# Side-chain replacements in a minibinder against a zinc-ribbon protein

The target was a zinc-ribbon domain-containing protein from Bacillales, possibly a single domain of it.

Target sequence: MTNLGFKRARDIRYSFAYQYPDWVKYWDFEKNNVNPYTIFPRSGYYAWWTCSQGHSVRIKVRSRLRYKECKKCASMKMVVKGSLQEKHPNIAKEWDYQKNYPLTPKNIKPRSGRKFWWICPEKQHSYSASPDNRVGHGSRCPYCYGSKKWIDQ

Starting binder: QKLNLSPEELTAIKKKGAVVIQVDKNGKMEVFPVGGGEGEKVQAFPLKDDGKETIMIFIPLKKEYRKLSDEELQKAIQEIVEKVLKKYLQ

In silico complex, binder last:
């Protein structure tokens, strides 16, 4: 059985990478077993792409150009209606913007089960908790209001 | 075969950040300055055609290579091409 899962560009000048050189930096040369200089722009090959923010996604070559931004980056930047920032600004004030970068409370629903980083307003403890626990269960800093012991290092 | 890069080709390679060298079975080389390879590794791909075989060698430039003279860059690229061709030609 031969490796005939897609048509190959025998002349590099007709390849995706030659015709669209600005996109070559997103091609994941380690995960893909095909070089972008051997593939047509309209190829149905499912290629791995790593965006400028380090997200790795798999998209058909012919579909990649339709989406100028990676799906993960686009999803992360979406401001959501009824966001954590909108509905619970006092909890949102405790968001650790550094550790949660690039996400902000505007991008997150209040009952998200995903864990994020927070800064305790009283003693500046850094801790991980979900918005669902903060909003729904009233969870607070585990070092101030829980059994955890903070170790400065 | 010896790779001869013109000053114009060397300038384009430095500007774009990478080069593709396509080598046929007779050792004839074609040079394509290309972009988008920053941080990647040298890669070689055999290309089979009915009755023809070629080797495509993708050579991204390291940051320090952009500071090389034309002669030094030519030599560095030539050494990479020779190393790859020995591997594929036994």
């Amino acid at each position: 059985m031969t490796n005939l899962g897609f048509k190959r560009a025998r002349d590099i000048r007709y390849s995706f990478a030659y015709q669209y050189p600005d996109w070559v930096k997103y091609w994941d040369f380690e995960k893909n077993n095909v070089n972008p200089y051997t593939i047509f722009p309209r190829s149905g090959y499912y290629a791995w792409w790593t965006c400028s923010q380090g997200h790795s996604v798999r998209i058909k070559v012919r579909s990649r150009l339709r989406y100028k931004e990676c799906k993960k980056c686009a999803s992360m930047k979406m401001v959501v209606k009824g966001s954590l920032q909108e509905k619970h600004p006092n909890i949102a004030k405790e968001w650790d913007y550094q550790k949660n970068y690039p996400l902000t409370p505007k991008n997150i629903k209040p009952r998200s089960g995903r864990k994020f980083w927070w800064i305790c307003p009283e003693k500046q403890h850094s801790y991980s908790a979900s918005p669902d626990n903060r909003v729904g269960h009233g969870s607070r800093c585990p070092y101030c209001y829980g059994s955890k012991k903070w170790i400065d290092q | 075969q010896k790779l001869n890069l013109s000053p114009e080709e060397l300038t384009a390679i430095k500007k774009k950040g990478a080069v593709v060298i396509q080598v046929d079975k007779n050792g004839k080389m074609e040079v394509f300055p290309v972009g988008g390879g920053e941080g990647e590794k040298v890669q070689a791909f055999p290309l089979k055609d009915d009755g023809k075989e070629t080797i495509m060698i993708f050579i991204p430039l390291k940051k320090e290579y952009r500071k090389l003279s034309d002669e030094e860059l030519q030599k560095a690229i030539q050494e990479i091409v020779e190393k790859v061709l020995k591997k594929y030609l036994q």

All structures and changes in binding described here were predicted by computation, and none was measured.

## 1. Phe45Glu and Pro46Leu

For Phe45Glu with Pro46Leu, the model expected binding to rise sharply over the starting design. On the binder's third strand, Phe45 had rested against target Asn35. Glu45 instead formed a salt bridge with target Arg8 and hydrogen-bonded to Thr38 and the Asn35 backbone, suggesting that this polar patch suited an acid. Neither residue at position 46 made steady contact, though removing proline may have helped the strand. Both replacements entered the template, the best design so far.

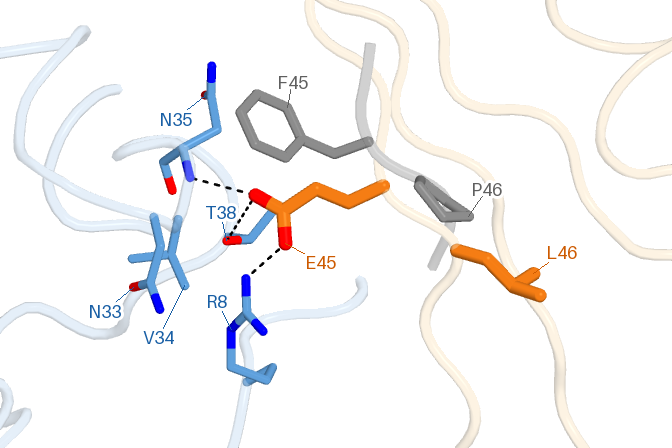
Phe45Glu and Pro46Leu near target Arg8, Asn35 and Thr38, with old side chains gray, new ones orange and target residues blue. The close-ups each come from a single predicted structure, whose polar contacts are dashed; some don't hold up in repeat predictions, and the text doesn't count them.

## 2. Glu38Asn and Glu45Asp

My guess from the modelling was that Glu38Asn with Glu45Asp strengthened binding. In a binder loop, Asn38 grazed target Trp27 and Phe29, where glutamate had made no lasting contact. The shorter Asp45 gave up the hydrogen bonds but kept the salt bridge to target Arg8. Binder Asp49 switched its salt bridge from target Arg10 to Lys7, while binder Thr54 gained a hydrogen bond to that arginine. Both replacements were carried forward.

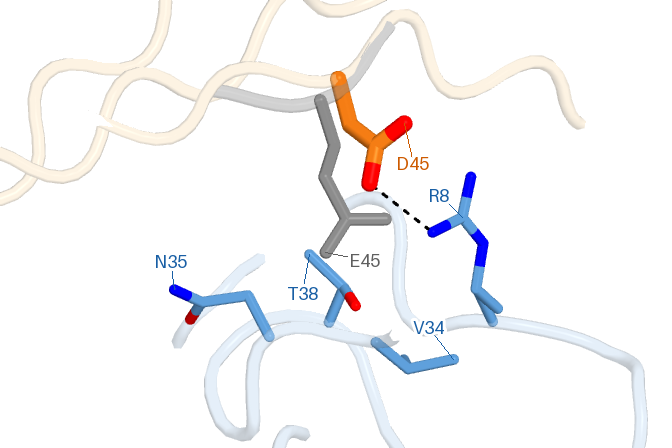
Glu45Asp beside target Arg8, Asn35 and Thr38.

## 3. Leu47Tyr and Lys52Gln

The Leu47Tyr and Lys52Gln variant was predicted to bind less tightly than the template. On the third strand, Tyr47 kept leucine's contacts with target Arg8 and Arg10 but lost Thr38. On the fourth, Gln52 removed a positive charge near target Arg10 but hardly reached it, and binder Thr54 lost its hydrogen bond there. Lost contact may have outweighed any relief of repulsion. The template stood.

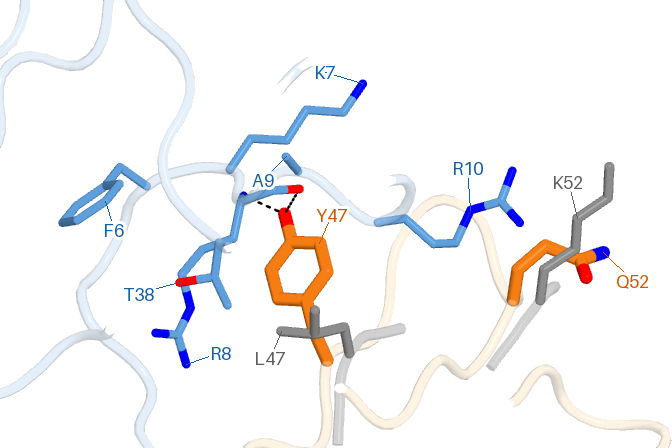
Leu47Tyr and Lys52Gln with target Arg8, Arg10 and Thr38.

## 4. Asn38Ser and Lys52Leu

Introduced together, Asn38Ser and Lys52Leu were a predicted setback for binding. Ser38 lost the light touch on target Trp27 and Phe29. Leu52 still lay against target Arg10, without lysine's like charge. These small differences did not clearly explain the decline, and neither replacement was kept.

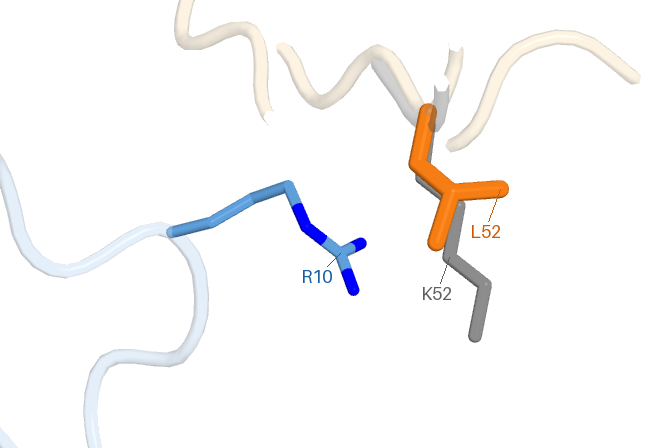
Lys52Leu next to target Arg10.

## 5. Leu47Ile and Met56Ser

Computationally, the binder carrying Leu47Ile and Met56Ser bound very unfavorably compared with the template. Ile47 kept leucine's partners. On the fourth strand, Ser56 traded methionine's packing against target Asn35 and Thr38 for a hydrogen bond to Asn35, perhaps leaving a gap. Binder Glu30 also lost its salt bridge to target Arg13. The pair was dropped.

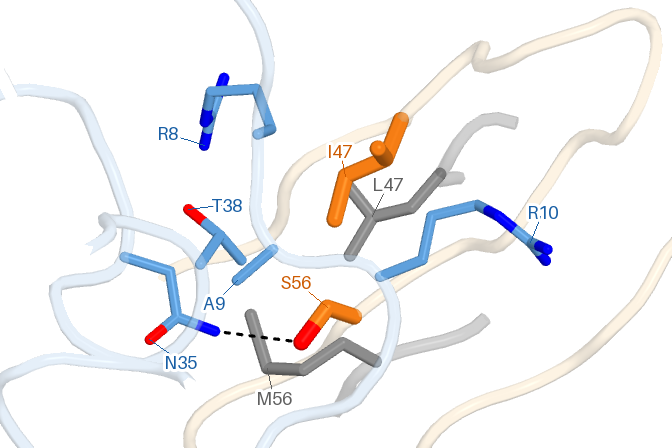
Leu47Ile and Met56Ser among target Arg8, Arg10, Asn35 and Thr38.

## 6. Gly35Leu and Asn38Val

In the model, the Gly35Leu and Asn38Val variant seemed to bind about as strongly as the template. Leu35, on the second strand, preserved the backbone hydrogen bond to target Tyr37 and reached Pro21. Val38 formed backbone hydrogen bonds with target Trp27 and Phe29 and touched Asp28 and Thr50. The added contacts brought no clear gain, so the template stayed.

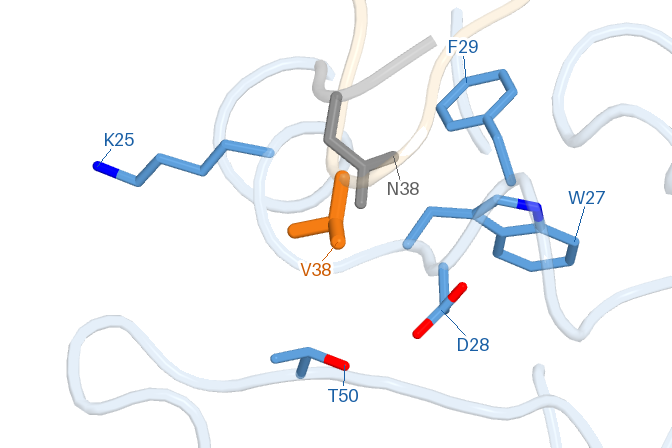
Asn38Val near target Trp27, Asp28, Phe29 and Thr50.

## 7. Gln22Trp and Phe58Trp

For Gln22Trp with Phe58Trp, the model expected binding to fall. On the first strand, Gln22 had hydrogen-bonded to the target backbone at Arg10 and Ile12. Tryptophan packed more widely but kept only the Arg10 bond, plausibly because it can donate a hydrogen bond but lacks glutamine's accepting oxygen. Trp58, on the fourth strand, covered target Phe29, Asn35 and Tyr37 just as phenylalanine had. Neither was retained.

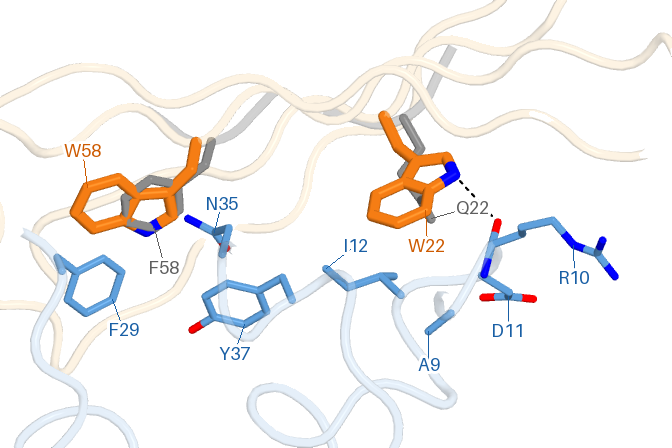
Gln22Trp and Phe58Trp with target Arg10, Ile12, Phe29, Asn35 and Tyr37.

## 8. Leu47Ile and Phe58Ser

The modelling suggested that Leu47Ile with Phe58Ser greatly weakened binding. Ile47 again matched leucine's contacts. Ser58 hydrogen-bonded to target Asn35 but gave up the packing against Phe29 and Tyr37. Losing a ring beside two aromatics was a plausible cause, although isoleucine, shared with trial 5, could not be cleared. The template was unchanged.

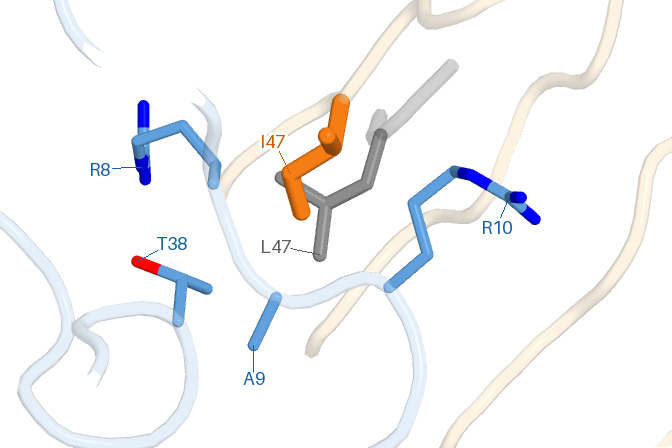
Leu47Ile against target Arg8, Arg10 and Thr38.

## 9. Val34Leu and Gln43Asn

The Val34Leu and Gln43Asn variant was expected to bind far less tightly than the template. On the second strand, Leu34 added target Tyr18 to valine's contact with Tyr37, but binder Val20 lost its own contact with Tyr37. On the third, Asn43 was apparently too short to keep glutamine's hydrogen bond to target Asn35. Both were discarded.

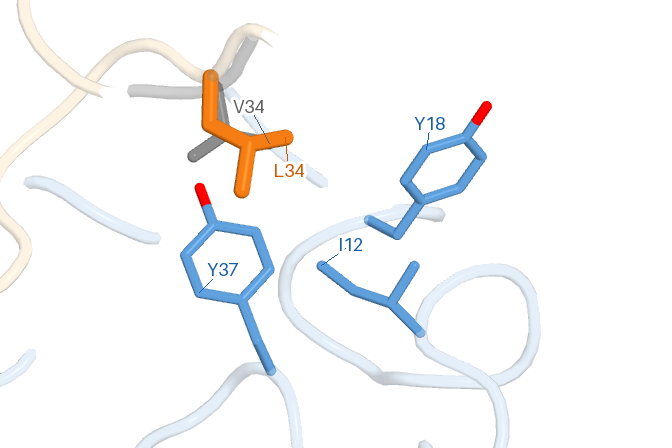
Val34Leu with target Ile12, Tyr18 and Tyr37.

## 10. Val20Met and Val34Trp

Together, Val20Met and Val34Trp were a severe predicted setback for binding. Both valines had packed against target Tyr37, and Val20, on the first strand, also met target Ile12. The variant could not be placed reliably, so its contacts were unknown. The larger side chains may have crowded a snug hydrophobic patch. The template kept its valines.

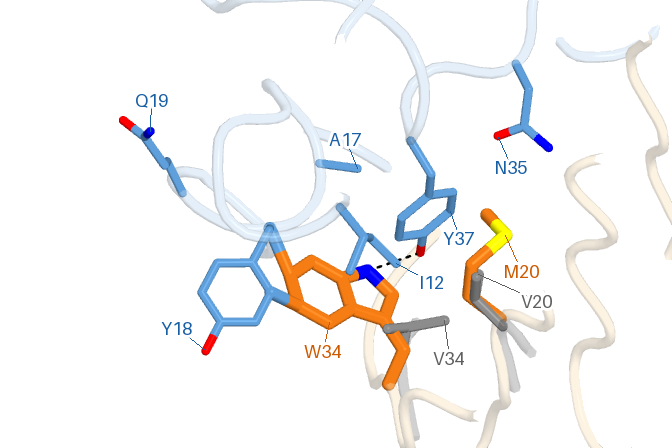
Val34Trp and Val20Met near target Ile12, Tyr18 and Tyr37.

## 11. Gln22Phe and Glu30Tyr

Computationally, the binder with Gln22Phe and Glu30Tyr bound much less favorably than the template. Phe22 lay against target Arg10, Ile12 and Thr38 but could not supply glutamine's hydrogen bonds. On the binder's second strand, Tyr30 forfeited the salt bridge to target Arg13 and found no steady partner. Either polar loss could have mattered, and the pair was set aside.

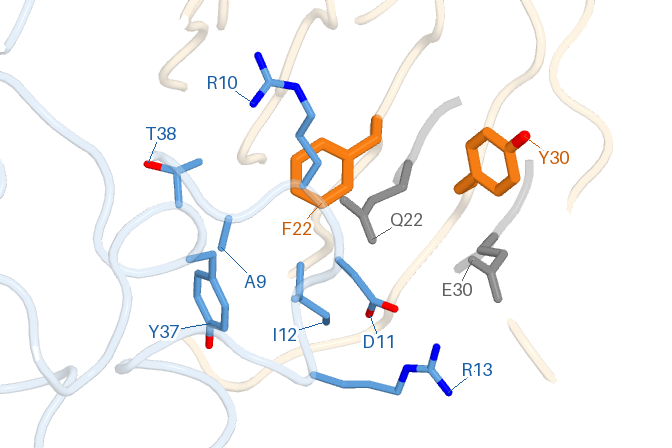
Gln22Phe and Glu30Tyr with target Arg10, Ile12, Arg13 and Thr38.

## 12. Phe32Met and Phe58Glu

The Phe32Met and Phe58Glu variant seemed, by prediction, to bind far less strongly than the template. Phe32, on the second strand, had covered target Ile12, Arg13 and Tyr18, while Phe58 had covered Phe29, Asn35 and Tyr37. No trustworthy pose emerged without the two rings. Placing an acid against target aromatics may have been costly. Neither replacement was adopted.

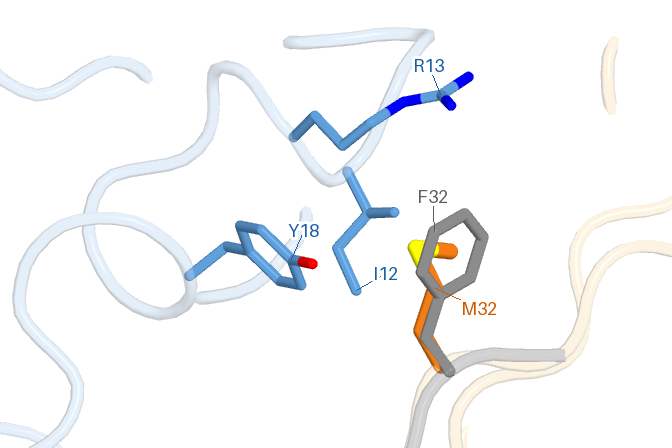
Phe32Met near target Ile12, Arg13 and Tyr18, with the variant laid onto the earlier design's pose.

## 13. Leu47Phe and Thr54Ser

For Leu47Phe with Thr54Ser, the model expected binding to hold. Phe47 kept all of leucine's partners, including target Thr38, and added Ala9. On the fourth strand, Ser54 lost threonine's packing on target Arg10 but kept the hydrogen bond, needing only a hydroxyl for it. Gains and losses may have balanced, and the template remained.

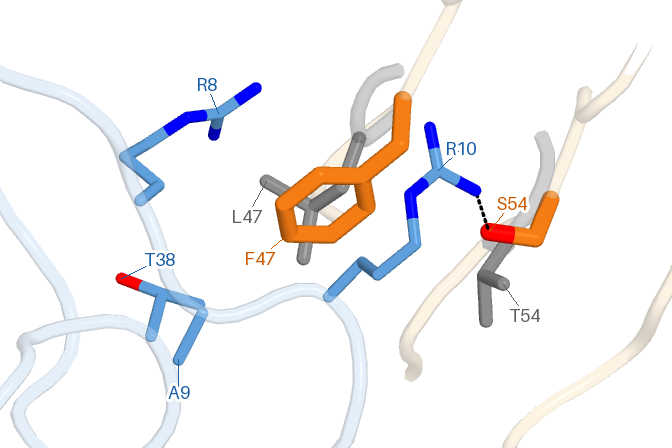
Leu47Phe and Thr54Ser beside target Arg8, Ala9, Arg10 and Thr38.

## 14. Gly35Pro and Met56Trp

My reading of the prediction was that Gly35Pro with Met56Trp left binding about unchanged. Pro35 kept the backbone hydrogen bond to target Tyr37 and added contact with Pro21 and Val24. Trp56 packed against target Asn35 and Thr38 as methionine had, suggesting room for bulk there. The pair was not carried forward.

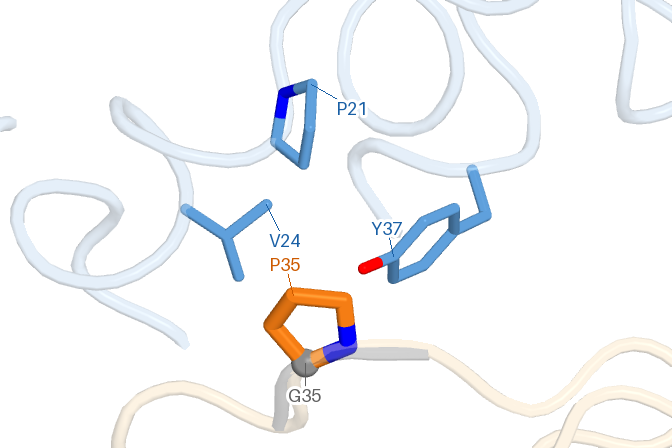
Gly35Pro with target Pro21, Val24 and Tyr37.

## 15. Gly37Met and Gln43His

The Gly37Met and Gln43His variant was predicted to bind less tightly than the template. The binder's loop glycine had skimmed target Val24, Lys25 and Phe29, whereas methionine pressed against Phe29 and Tyr37. His43 preserved the hydrogen bond to target Asn35. Binder Val20 and Gln22 both lost contacts, hinting that the interface had shifted. The template stood.

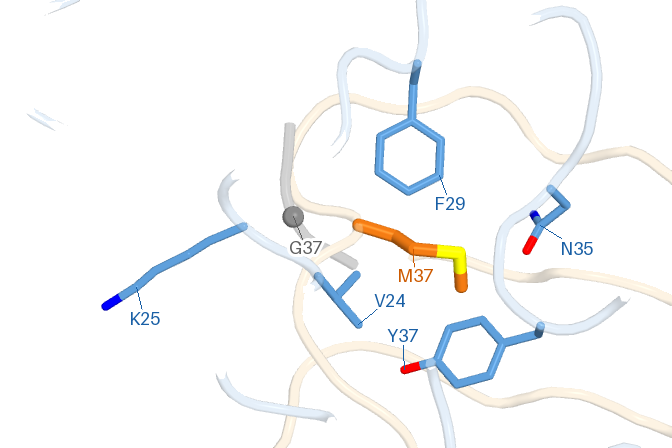
Gly37Met among target Val24, Lys25, Phe29 and Tyr37.

## 16. Glu30Trp and Asn38Phe

Introduced into the template, Glu30Trp and Asn38Phe were a large setback for modelled binding. Binder Trp30 lost the salt bridge to target Arg13, as tyrosine had. Phe38 lay against target Tyr37 instead of near Trp27 and Phe29, and binder Leu47 left target Arg8 and Arg10, suggesting a changed pose. Both replacements were dropped.

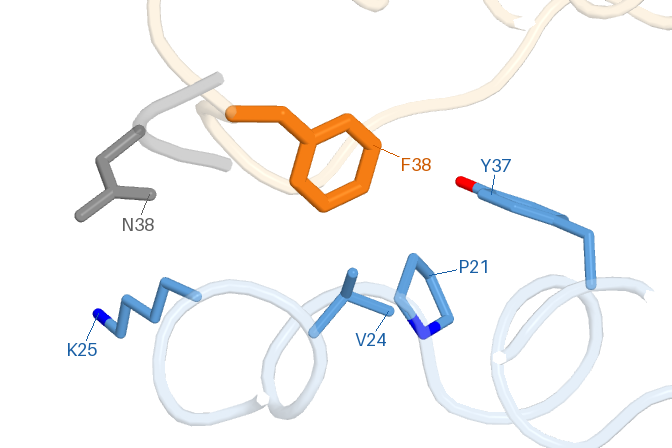
Asn38Phe near target Pro21, Val24, Lys25 and Tyr37, with the old binder laid onto the new pose.

## 17. Gly37Ala and Glu53Arg

Computationally, the binder carrying Gly37Ala and Glu53Arg compared unfavorably with the template in binding. Ala37 packed against target Phe29, though, as with methionine, the loop may have missed glycine's flexibility. On the fourth strand, Arg53 lost glutamate's slight contact with target Arg10 and put positive charge near a basic stretch. Binder Asp49 lost its salt bridge to target Lys7. Neither replacement was kept.

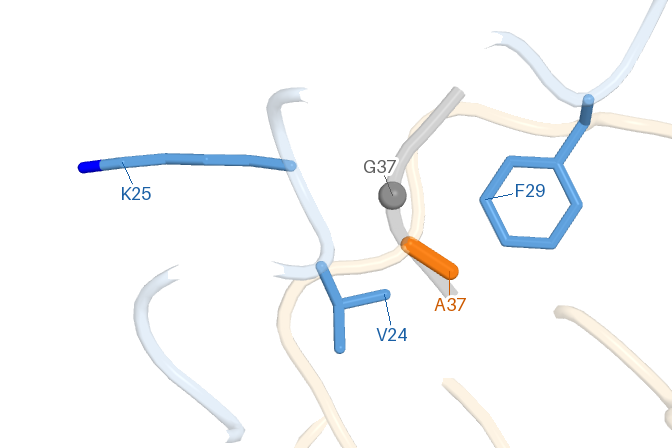
Gly37Ala beside target Val24, Lys25 and Phe29.

## 18. Phe32His and Asn38Val

The Phe32His and Asn38Val variant appeared in the model to bind far less strongly than the template. The smaller, more polar His32 kept target Ile12 but lost Arg13 and Tyr18. Val38 contacted target Asn35 and Tyr37, and binder Gly35 lost its backbone bond to that tyrosine. Val38 had been tolerated alongside Leu35 in trial 6, making histidine the likelier cause. The pair was discarded.

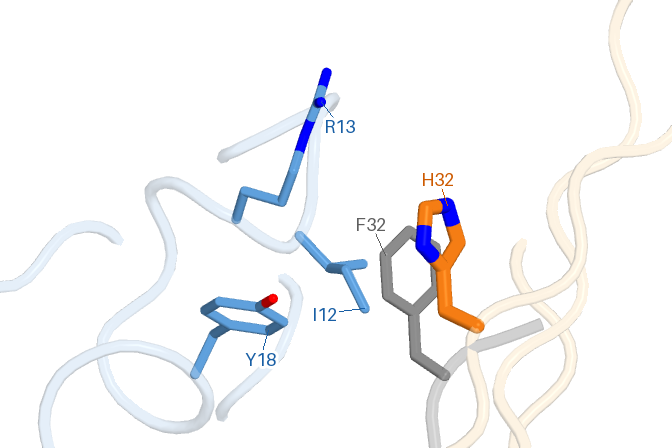
Phe32His with target Ile12, Arg13 and Tyr18.

## What the predictions favored

The best design came from trial 2 and differed from the start by Glu38Asn, Phe45Asp and Pro46Leu. It had a confidently modelled interface and far better predicted binding than the start.

Final binder: QKLNLSPEELTAIKKKGAVVIQVDKNGKMEVFPVGGGNGEKVQADLLKDDGKETIMIFIPLKKEYRKLSDEELQKAIQEIVEKVLKKYLQ

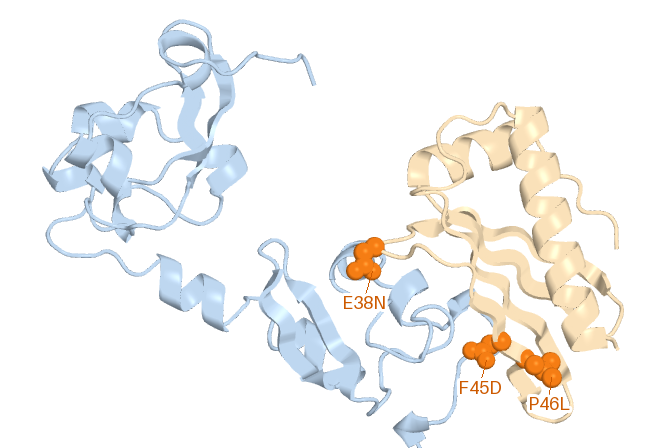
The final complex, with the target pale blue, the binder pale orange and side chains that differ from the start as orange spheres.

Because replacements came in pairs, preferences at single positions remained inferences. The predictions favored a hydrophobic center: compact valines at binder positions 20 and 34 against target Tyr37, and phenylalanines at 32 and 58 against target Ile12 and Tyr18, and Phe29 and Tyr37, respectively. Around it they favored binder acids at 30, 45 and 49, facing target Arg13, Arg8 and Lys7. Hydrogen bonds came from binder Gln22 to the target backbone, Gln43 to target Asn35, and a hydroxyl at binder 54 to target Arg10.

Binder position 47 accepted leucine or phenylalanine, 56 accepted methionine or tryptophan, and 35 tolerated leucine or proline, though none of these alternatives brought a predicted gain. The predictions argued against enlarging the binder's two valines or Gly37, replacing its two phenylalanines or Lys52, shrinking its Met56 or Gln43, and trading its Gln22 or Glu30 for an aromatic ring.